Researcher: The site on this HEPN domain-containing protein from the Microgenomates group mixes aromatic and aliphatic side chains with acids and bases. A binder has to cover the greasy parts without burying charges that have no partner.

The target sequence is: MTQGELIDYWLKAAEDSWETALGLVKLKKYHHALFFCHLALEKILKGLVFKKTDSHALPIHDLVKLAEQAGIFLTEGQRKDLEEITTWNIQARYDTVKRAFYKKSTEKFTDLWTKKVGELFLWFKNQY

The starting 67-residue minibinder is: WDMWIEEEIEEEIELLKEYLAVLKEMLRNDGGELDDVDKEDIKEIIRLIRNLIRRIRRWWREARLRE

Here is the predicted structure of the unmutated complex.
Amino acid sequence: MTQGELIDYWLKAAEDSWETALGLVKLKKYHHALFFCHLALEKILKGLVFKKTDSHALPIHDLVKLAEQAGIFLTEGQRKDLEEITTWNIQARYDTVKRAFYKKSTEKFTDLWTKKVGELFLWFKNQY
Amino acid sequence: WDMWIEEEIEEEIELLKEYLAVLKEMLRNDGGELDDVDKEDIKEIIRLIRNLIRRIRRWWREARLRE
Repeated sequence: MTQGELIDYWLKAAEDSWETALGLVKLKKYHHALFFCHLALEKILKGLVFKKTDSHALPIHDLVKLAEQAGIFLTEGQRKDLEEITTWNIQARYDTVKRAFYKKSTEKFTDLWTKKVGELFLWFKNQY
Repeated sequence: WDMWIEEEIEEEIELLKEYLAVLKEMLRNDGGELDDVDKEDIKEIIRLIRNLIRRIRRWWREARLRE
């Protein structure tokens, strides 16, 4: 694949993940929606790493580290938001008997955070 | 292209398949609460997740070929 085709893969995978998250919010599947919010930001950042460095991103889920690998400056607020969103990957993967992440993922929490994620997603996409 | 990258890819695909199973179950056992618009929304999300799995597998094949 060409460099352009690999960049397109990351961008399209990120867009598919984001559209999936929005669909899941509409279906009131909030903890699932938040998982895909993280996935969307992970994929868009991995694409930016590849675009800016011509090297594949580290296979990690830490959004702050991915942004740093891409050379993106984060405000303190953006850093804290990305740190919170990063936890959803772990929490969703291991949300077992106690269902702590499911219970945390209320409509109000999810509406607030999908708005924040959408702003971050668009901001990263515009750096392509 | 080491073993931990392959493990991360396999884990992501398995999680995506679990989400597919949830969505397919919603269509089978809706109890009459879903209208036609809701059902079409679920079908579209299923397509999006299937696309994600296909893209991940394609990316992995293509990344390995560049080695």

Modeller: The binder lays two helices across that surface. All structures and binding changes here come from a computer model's assessment of predicted interfaces, with nothing measured. Each round edits the baseline, the best design so far, which changes only when a variant outranks it.

Researcher: What does p.Leu16Ala + p.Ile45Leu do to the binder?

Modeller: Leu16 rests on target Phe36, and Ile45 on target Gly23 and Leu27. The pair is predicted to weaken binding and is dropped. No reliable pose emerges. Alanine may leave a gap, or leucine's different branching may fit poorly, but the effects cannot be separated.

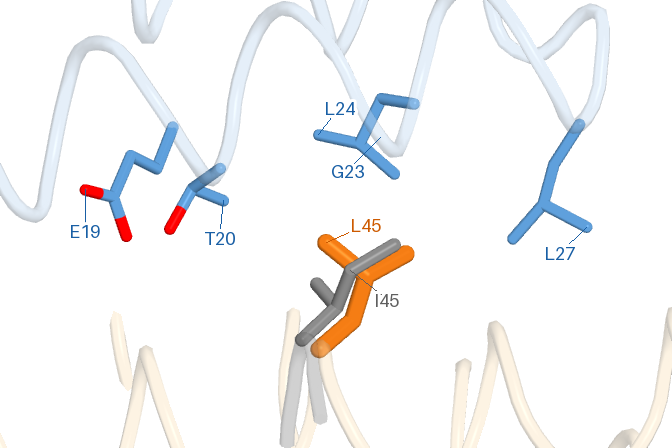
Binder edit p.Ile45Leu, with the old side chain gray and the new one orange, near target Gly23, Leu24 and Leu27 in blue. These views use one predicted model apiece and draw its polar contacts as dashes; a bond that most other predictions lack is treated as absent in the text.

Researcher: And p.Glu62Tyr, late in the second helix?

Modeller: Glu62 touches target Met1. Predicted affinity is about unchanged, so the baseline stays. Tyrosine meets the same methionine, and its ring apparently finds nothing more to cover in this design.

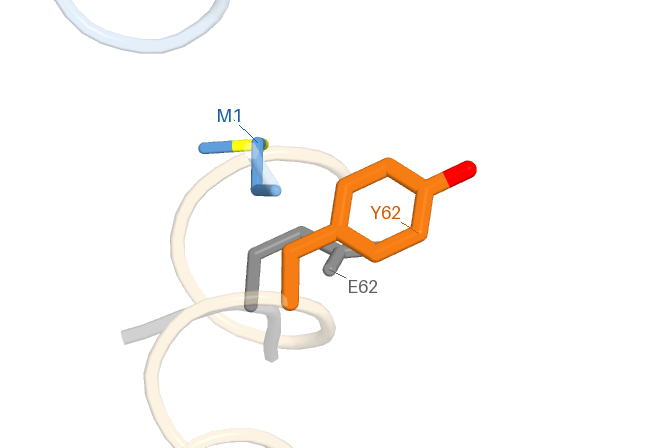
Binder edit p.Glu62Tyr beside target Met1.

Researcher: What about p.Leu16Gln?

Modeller: This replaces the first-helix leucine lying against target Phe36. The predicted effect is negative, and the binder cannot be placed with confidence. A polar amide probably suits the aromatic ring less well than leucine's hydrocarbon does.

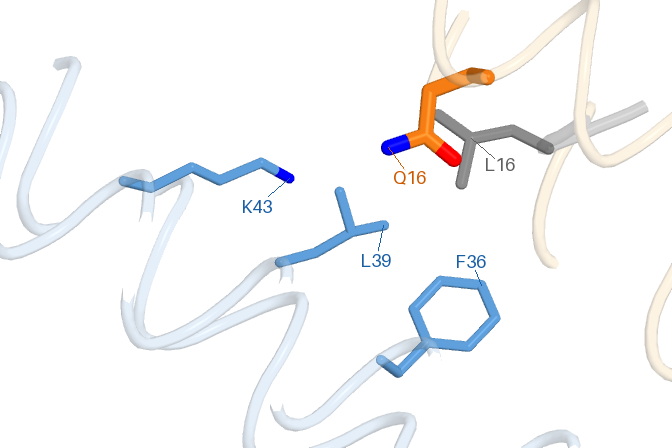
Binder edit p.Leu16Gln near target Phe36, Leu39 and Lys43.

Researcher: How does p.Glu11Phe + p.Arg66Ala fare?

Modeller: Glu11 forms a salt bridge with target Arg93, while Arg66 leans on target Leu6. The predicted effect is neutral, and neither edit is kept. The binder adopts a different pose, with Phe11 against target Pro59, Ile60 and His61 and Ala66 lacking a steady partner. The new packing may offset the lost contacts.

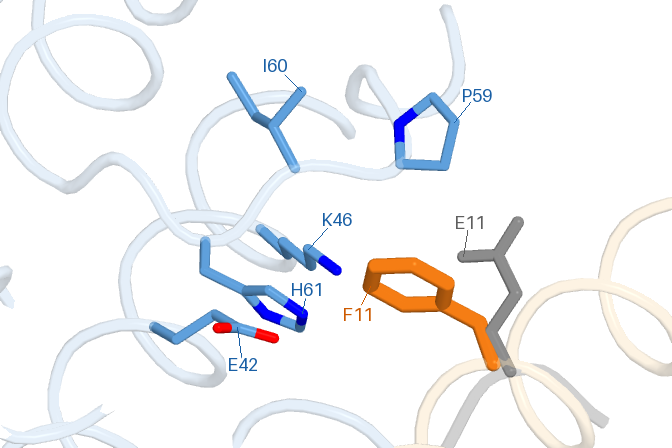
Binder edit p.Glu11Phe near target Pro59, Ile60 and His61, with the old binder overlaid on the new pose.

Researcher: What happens with p.Leu52Glu?

Modeller: Leu52, midway along the second helix, contacts target Ala13 and Asp16. Predicted affinity decreases. There is no dependable pose to inspect, but a carboxylate here would probably be costly to bury and repelled by that aspartate.

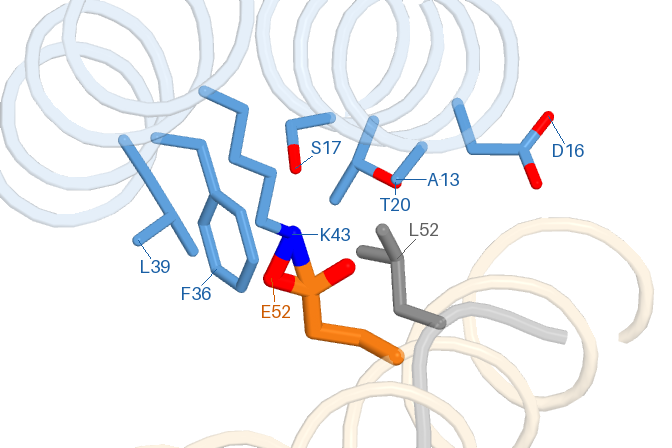
Binder edit p.Leu52Glu near target Ala13, Asp16 and Phe36.

Researcher: And p.Trp4Ala + p.Arg55Tyr?

Modeller: Trp4 covers target Pro59. Arg55 runs along target Tyr9, Lys12 and Ala13 and makes a salt bridge to Asp16. This variant is predicted to bind more weakly, and its placement is uncertain. Losing the indole's surface, the charge pair or both could be responsible.

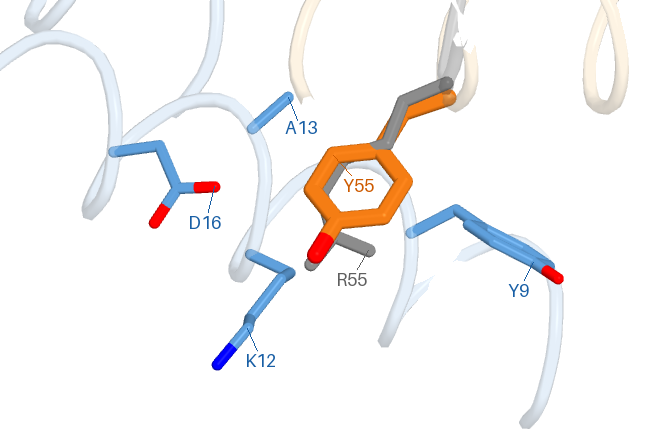
Binder edit p.Arg55Tyr beside target Tyr9, Lys12, Ala13 and Asp16.

Researcher: What comes of p.Ile45Val + p.Trp59Phe?

Modeller: Ile45 sits over target Gly23 and Leu27, and Trp59 among target Tyr9, Trp10 and His56. Predicted affinity increases, making this the baseline. Val45 keeps both partners and adds target Leu24, while Phe59 meets target Leu6 and Tyr9. Elsewhere, binder Glu12 no longer lies close to the like charge of target Glu42, and binder Leu52 leaves target Asp16. Smaller hydrophobic side chains may let the helices settle better, though neither edit can be credited alone.

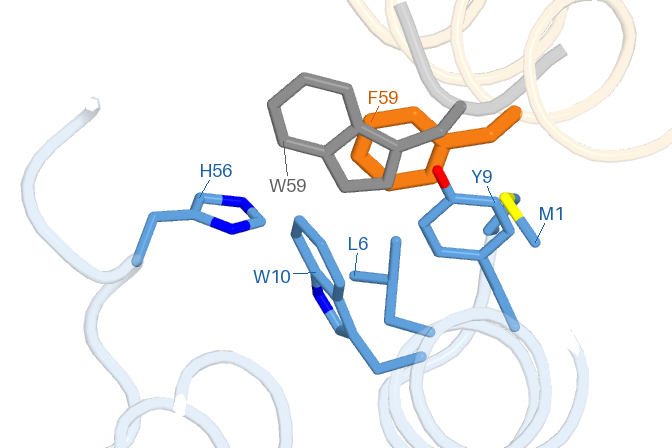
Binder edit p.Trp59Phe among target Leu6, Tyr9, Trp10 and His56.

Researcher: On that baseline, what does p.Glu11Phe do by itself?

Modeller: It removes the salt bridge to target Arg93. The predicted effect is negative, so glutamate stays. Phe11 again finds target Pro59, Ile60 and His61, and the pose shifts. Binder Trp4 and Glu8 gain contacts, but binder Glu12, Leu16 and Tyr19 lose target Lys43, Phe36 and His32, respectively. The ring seems to gain its patch by pulling the first helix out of position.

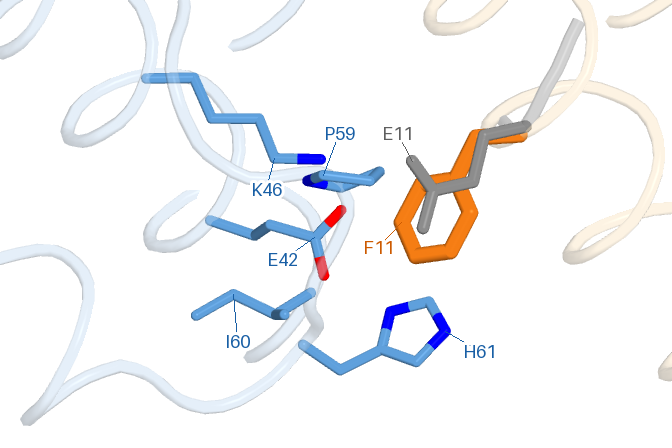
Binder edit p.Glu11Phe beside target Pro59, Ile60 and His61, with the old binder superimposed on the new pose.

Researcher: How about p.Leu52Ala + p.Arg55Thr?

Modeller: Leu52 touches target Ala13. Arg55 pairs with target Asp16 and lies along Tyr9 and the similarly charged Lys12. Together the edits are predicted to weaken binding. Ala52 only grazes target Asp16, and Thr55 retains just target Lys12, suggesting that the shorter side chains leave this stretch poorly covered.

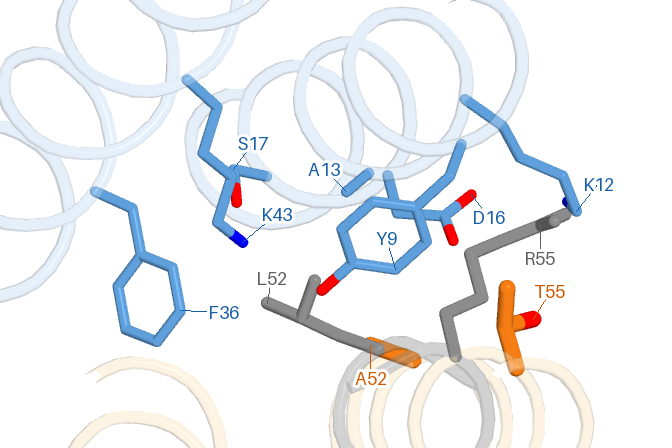
Binder edits p.Leu52Ala + p.Arg55Thr facing target Tyr9, Lys12, Ala13 and Asp16.

Researcher: What does p.Glu12Gln give?

Modeller: Glu12 forms a salt bridge with target Lys43. Predicted affinity decreases, with no trustworthy pose. Glutamine is nearly the same size but neutral, so the charge is probably what matters, even with target Glu42 in the neighbourhood.

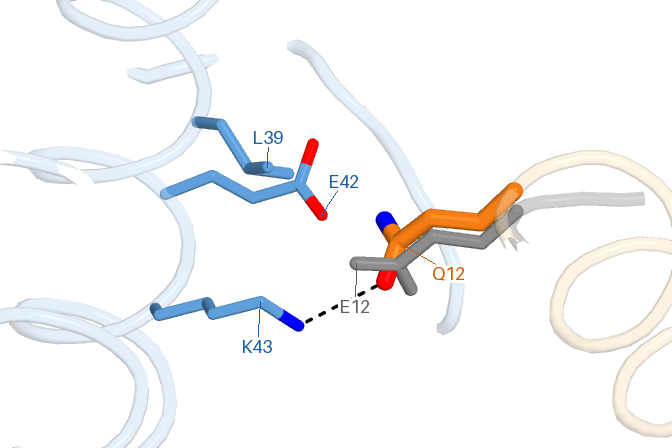
Binder edit p.Glu12Gln near target Leu39, Glu42 and Lys43.

Researcher: And p.Arg55Met?

Modeller: Arg55 has its bridge to target Asp16 and its contacts with Tyr9 and Lys12. Predicted affinity holds about level, and arginine remains. Methionine spans target Tyr9, Lys12, Ala13 and Asp16, while binder Asn51 gains a hydrogen bond to that aspartate. These contacts, with relief from repulsion by the lysine, may compensate for the bridge.

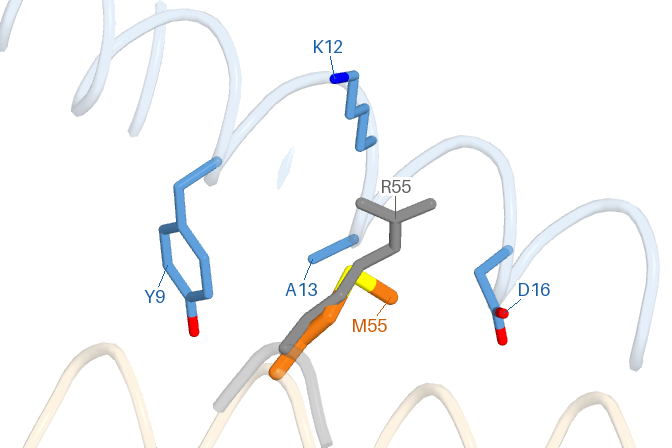
Binder edit p.Arg55Met against target Tyr9, Lys12, Ala13 and Asp16.

Researcher: What is the result of p.Glu8Tyr + p.Arg55Tyr?

Modeller: Glu8 hydrogen-bonds to target His61, and Arg55 still engages target Tyr9, Lys12 and Asp16. The variant is predicted to bind far more weakly. Two polar interactions are exchanged for bulky rings, but without a credible pose, the contacts cannot say which exchange hurts.

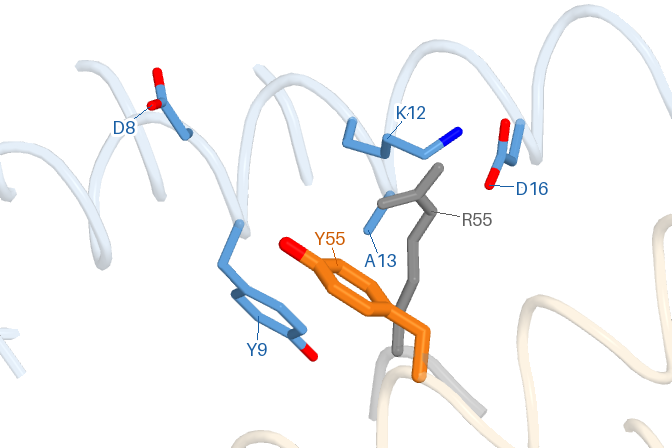
Binder edit p.Arg55Tyr near target Asp8, Tyr9, Lys12 and Asp16.

Researcher: What about p.Asp41Thr + p.Glu62Tyr, at opposite ends of the second helix?

Modeller: Asp41 forms a salt bridge with target Lys26 and touches Leu27. Glu62 contacts target Met1, near the like charge of Glu5. The predicted effect is strongly positive, and both edits enter the baseline. Thr41 lies against target Gly23 and Leu27, and Tyr62 against target Met1 and Leu6. Contacts shift elsewhere too, with binder Glu12 again near target Glu42. Shedding acids beside nonpolar surface plausibly helps. The tyrosine alone was neutral in the starting design, so the gain may reflect threonine, the combination or the changed background.

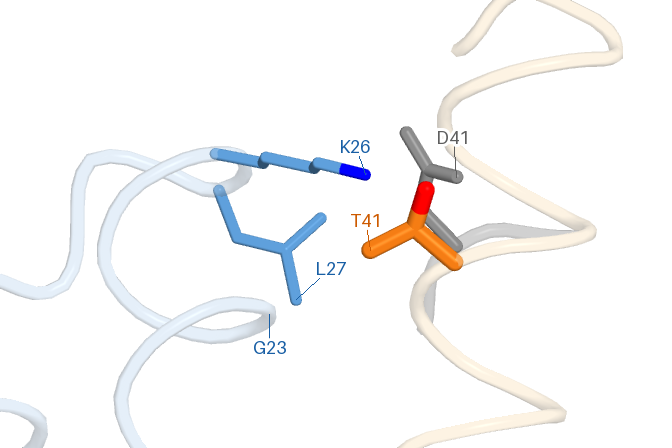
Binder edit p.Asp41Thr beside target Gly23, Lys26 and Leu27.

Researcher: From there, what does p.Thr41Ile + p.Arg55Tyr do?

Modeller: Thr41 covers target Gly23 and Leu27, while Arg55 contacts target Tyr9, Lys12 and Ala13 and bridges to Asp16. Predicted affinity decreases sharply, and the pair is discarded. Ile41 adds target Lys26, and Tyr55 keeps arginine's neighbours without the salt bridge. Target Tyr9 loses binder Phe59 and gains binder Arg58. The added bulk may disturb the helix's fit, but the contacts hardly explain so large a loss.

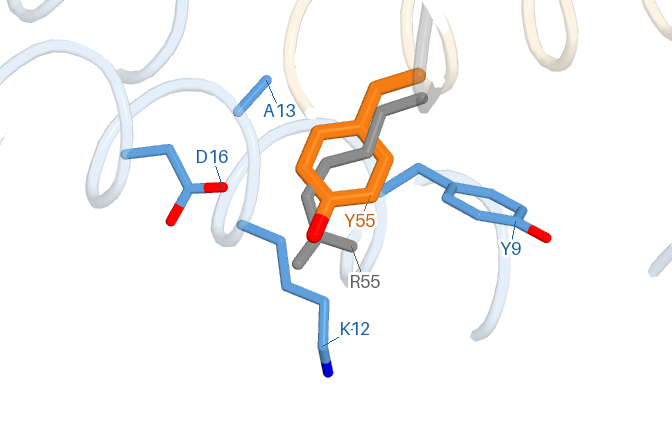
Binder edit p.Arg55Tyr facing target Tyr9, Lys12, Ala13 and Asp16.

Researcher: How does p.Tyr19Lys + p.Phe59Gly compare?

Modeller: Tyr19 nestles among target His32, Phe35 and Phe36, and Phe59 now meets target Leu6, Tyr9, Trp10 and His56. The combination is predicted to weaken binding. Lys19 keeps tyrosine's partners and hydrogen-bonds to target His32, whereas Gly59 scarcely reaches target Tyr9. Glycine removes packing and tends to destabilize helices, making it a plausible cause, although the lysine may also contribute.

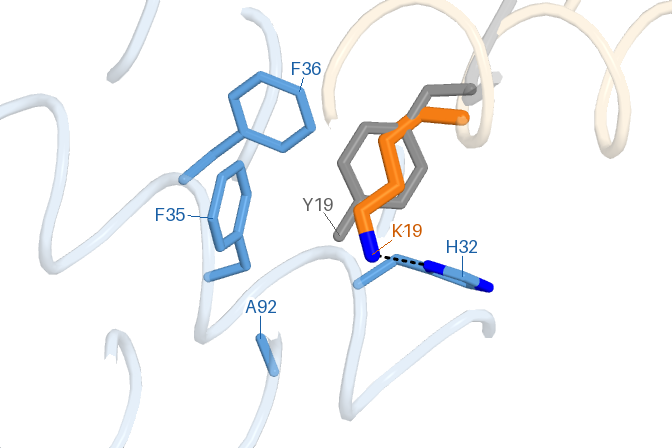
Binder edit p.Tyr19Lys among target His32, Phe35 and Phe36.

Researcher: And p.Ile56Ala?

Modeller: Ile56, in the second helix, only brushes target Tyr9 and Lys43. The edit is predicted to strengthen binding and is carried forward. Ala56 itself just skims target Tyr9, but binder Arg58 now reaches target Met1, and binder Tyr62 both rests against and hydrogen-bonds to target His56. Removing a bulky, little-used side chain may let the end of the helix sit closer.

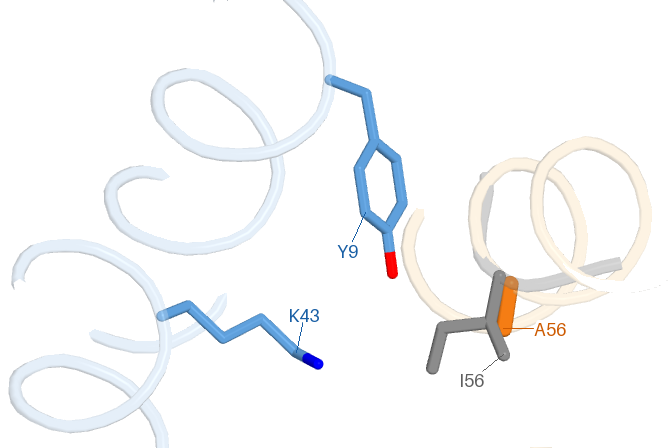
Binder edit p.Ile56Ala near target Tyr9 and Lys43.

Researcher: What happens in the round with p.Glu8Phe + p.Arg55Tyr?

Modeller: Glu8 hydrogen-bonds to target His61, and Arg55 bridges to target Asp16 beside Tyr9, Lys12 and Ala13. Predicted affinity is about the same, leaving the baseline in place. Phe8 covers target Pro59, Ile60 and His61. Tyr55 keeps arginine's neighbours and, along with binder Asn51, hydrogen-bonds to target Asp16. Satisfying that aspartate may be why tyrosine is tolerated here, though its companion edit and background also differ from earlier rounds.

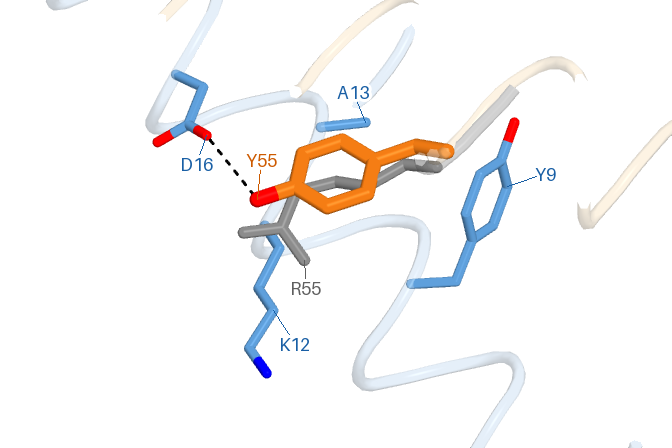
Binder edit p.Arg55Tyr alongside target Tyr9, Lys12, Ala13 and Asp16.

Researcher: What about p.Glu8Phe + p.Glu11Asp?

Modeller: These glutamates engage target His61 and Arg93, respectively. The predicted effect is neutral, and neither edit is adopted. Phe8 again lies on target Pro59, Ile60 and His61, while Asp11 has no lasting contact. Aspartate is probably too short for the bridge, a loss the ring may offset.

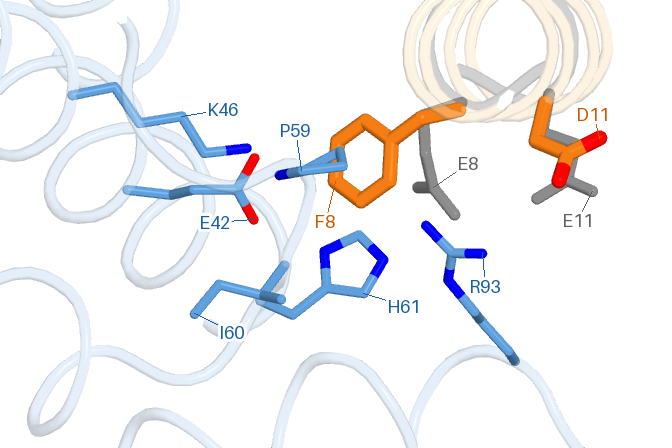
Binder edits p.Glu8Phe + p.Glu11Asp near target Pro59, Ile60, His61 and Arg93.

Researcher: And p.Asp30Glu?

Modeller: Asp30 sits in the loop between the binder's helices, with no steady target partner. Predicted binding is essentially unchanged, so aspartate stays. Glutamate finds no partner either, as might be expected of a conservative edit away from the interface.

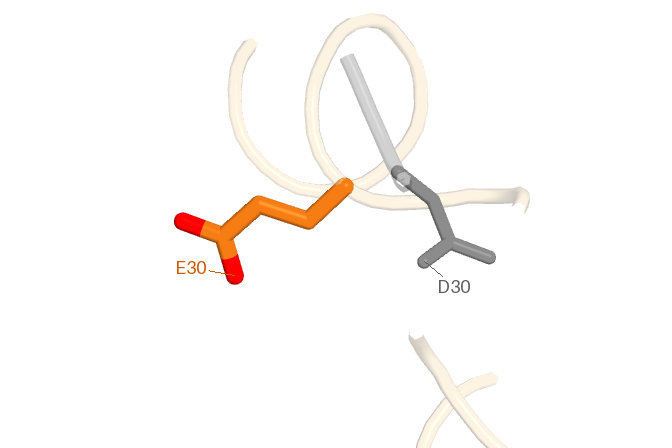
Binder edit p.Asp30Glu, with no target residue close enough to draw.

Researcher: Which design comes out best overall?

Modeller: The one carrying p.Asp41Thr + p.Ile45Val + p.Ile56Ala + p.Trp59Phe + p.Glu62Tyr. It is predicted to bind far more tightly than the start, with a confidently modelled interface.

Its sequence is: WDMWIEEEIEEEIELLKEYLAVLKEMLRNDGGELDDVDKETIKEVIRLIRNLIRRARRFWRYARLRE

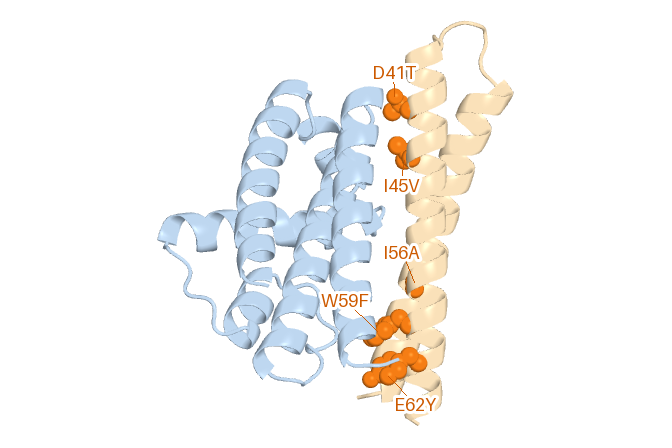
The final complex, with the target pale blue, the binder pale orange and side chains that differ from the start as orange spheres.

Researcher: So what does this target want from a binder?

Modeller: The predictions favor a hydrophobic centre, with binder Leu15, Leu16, Tyr19, Ile49 and Leu52 gathered around target Phe35 and Phe36. Alongside it, they favor glutamates at binder positions 11 and 12 for target Arg93 and Lys43, although the first bridge can be lost without net cost when Phe8 is present.

On the second helix, they favor compact Thr41 and Val45 over target Gly23, a small residue at 56, and the rings of Phe59 and Tyr62 near target Leu6 and His56. Of these, only Ala56 shows a gain by itself. Binder position 55 accepts arginine or methionine, both long and flexible, while tyrosine appears only in pairs that tie or lose.

The predictions argue against polar replacements at binder positions 16 and 52, neutralizing Glu12, and a ring at 11 that displaces the pose. Pairs that cut a well-packed side chain down to alanine or glycine generally fare poorly too, so trimming looks most promising where the side chain contributes little contact.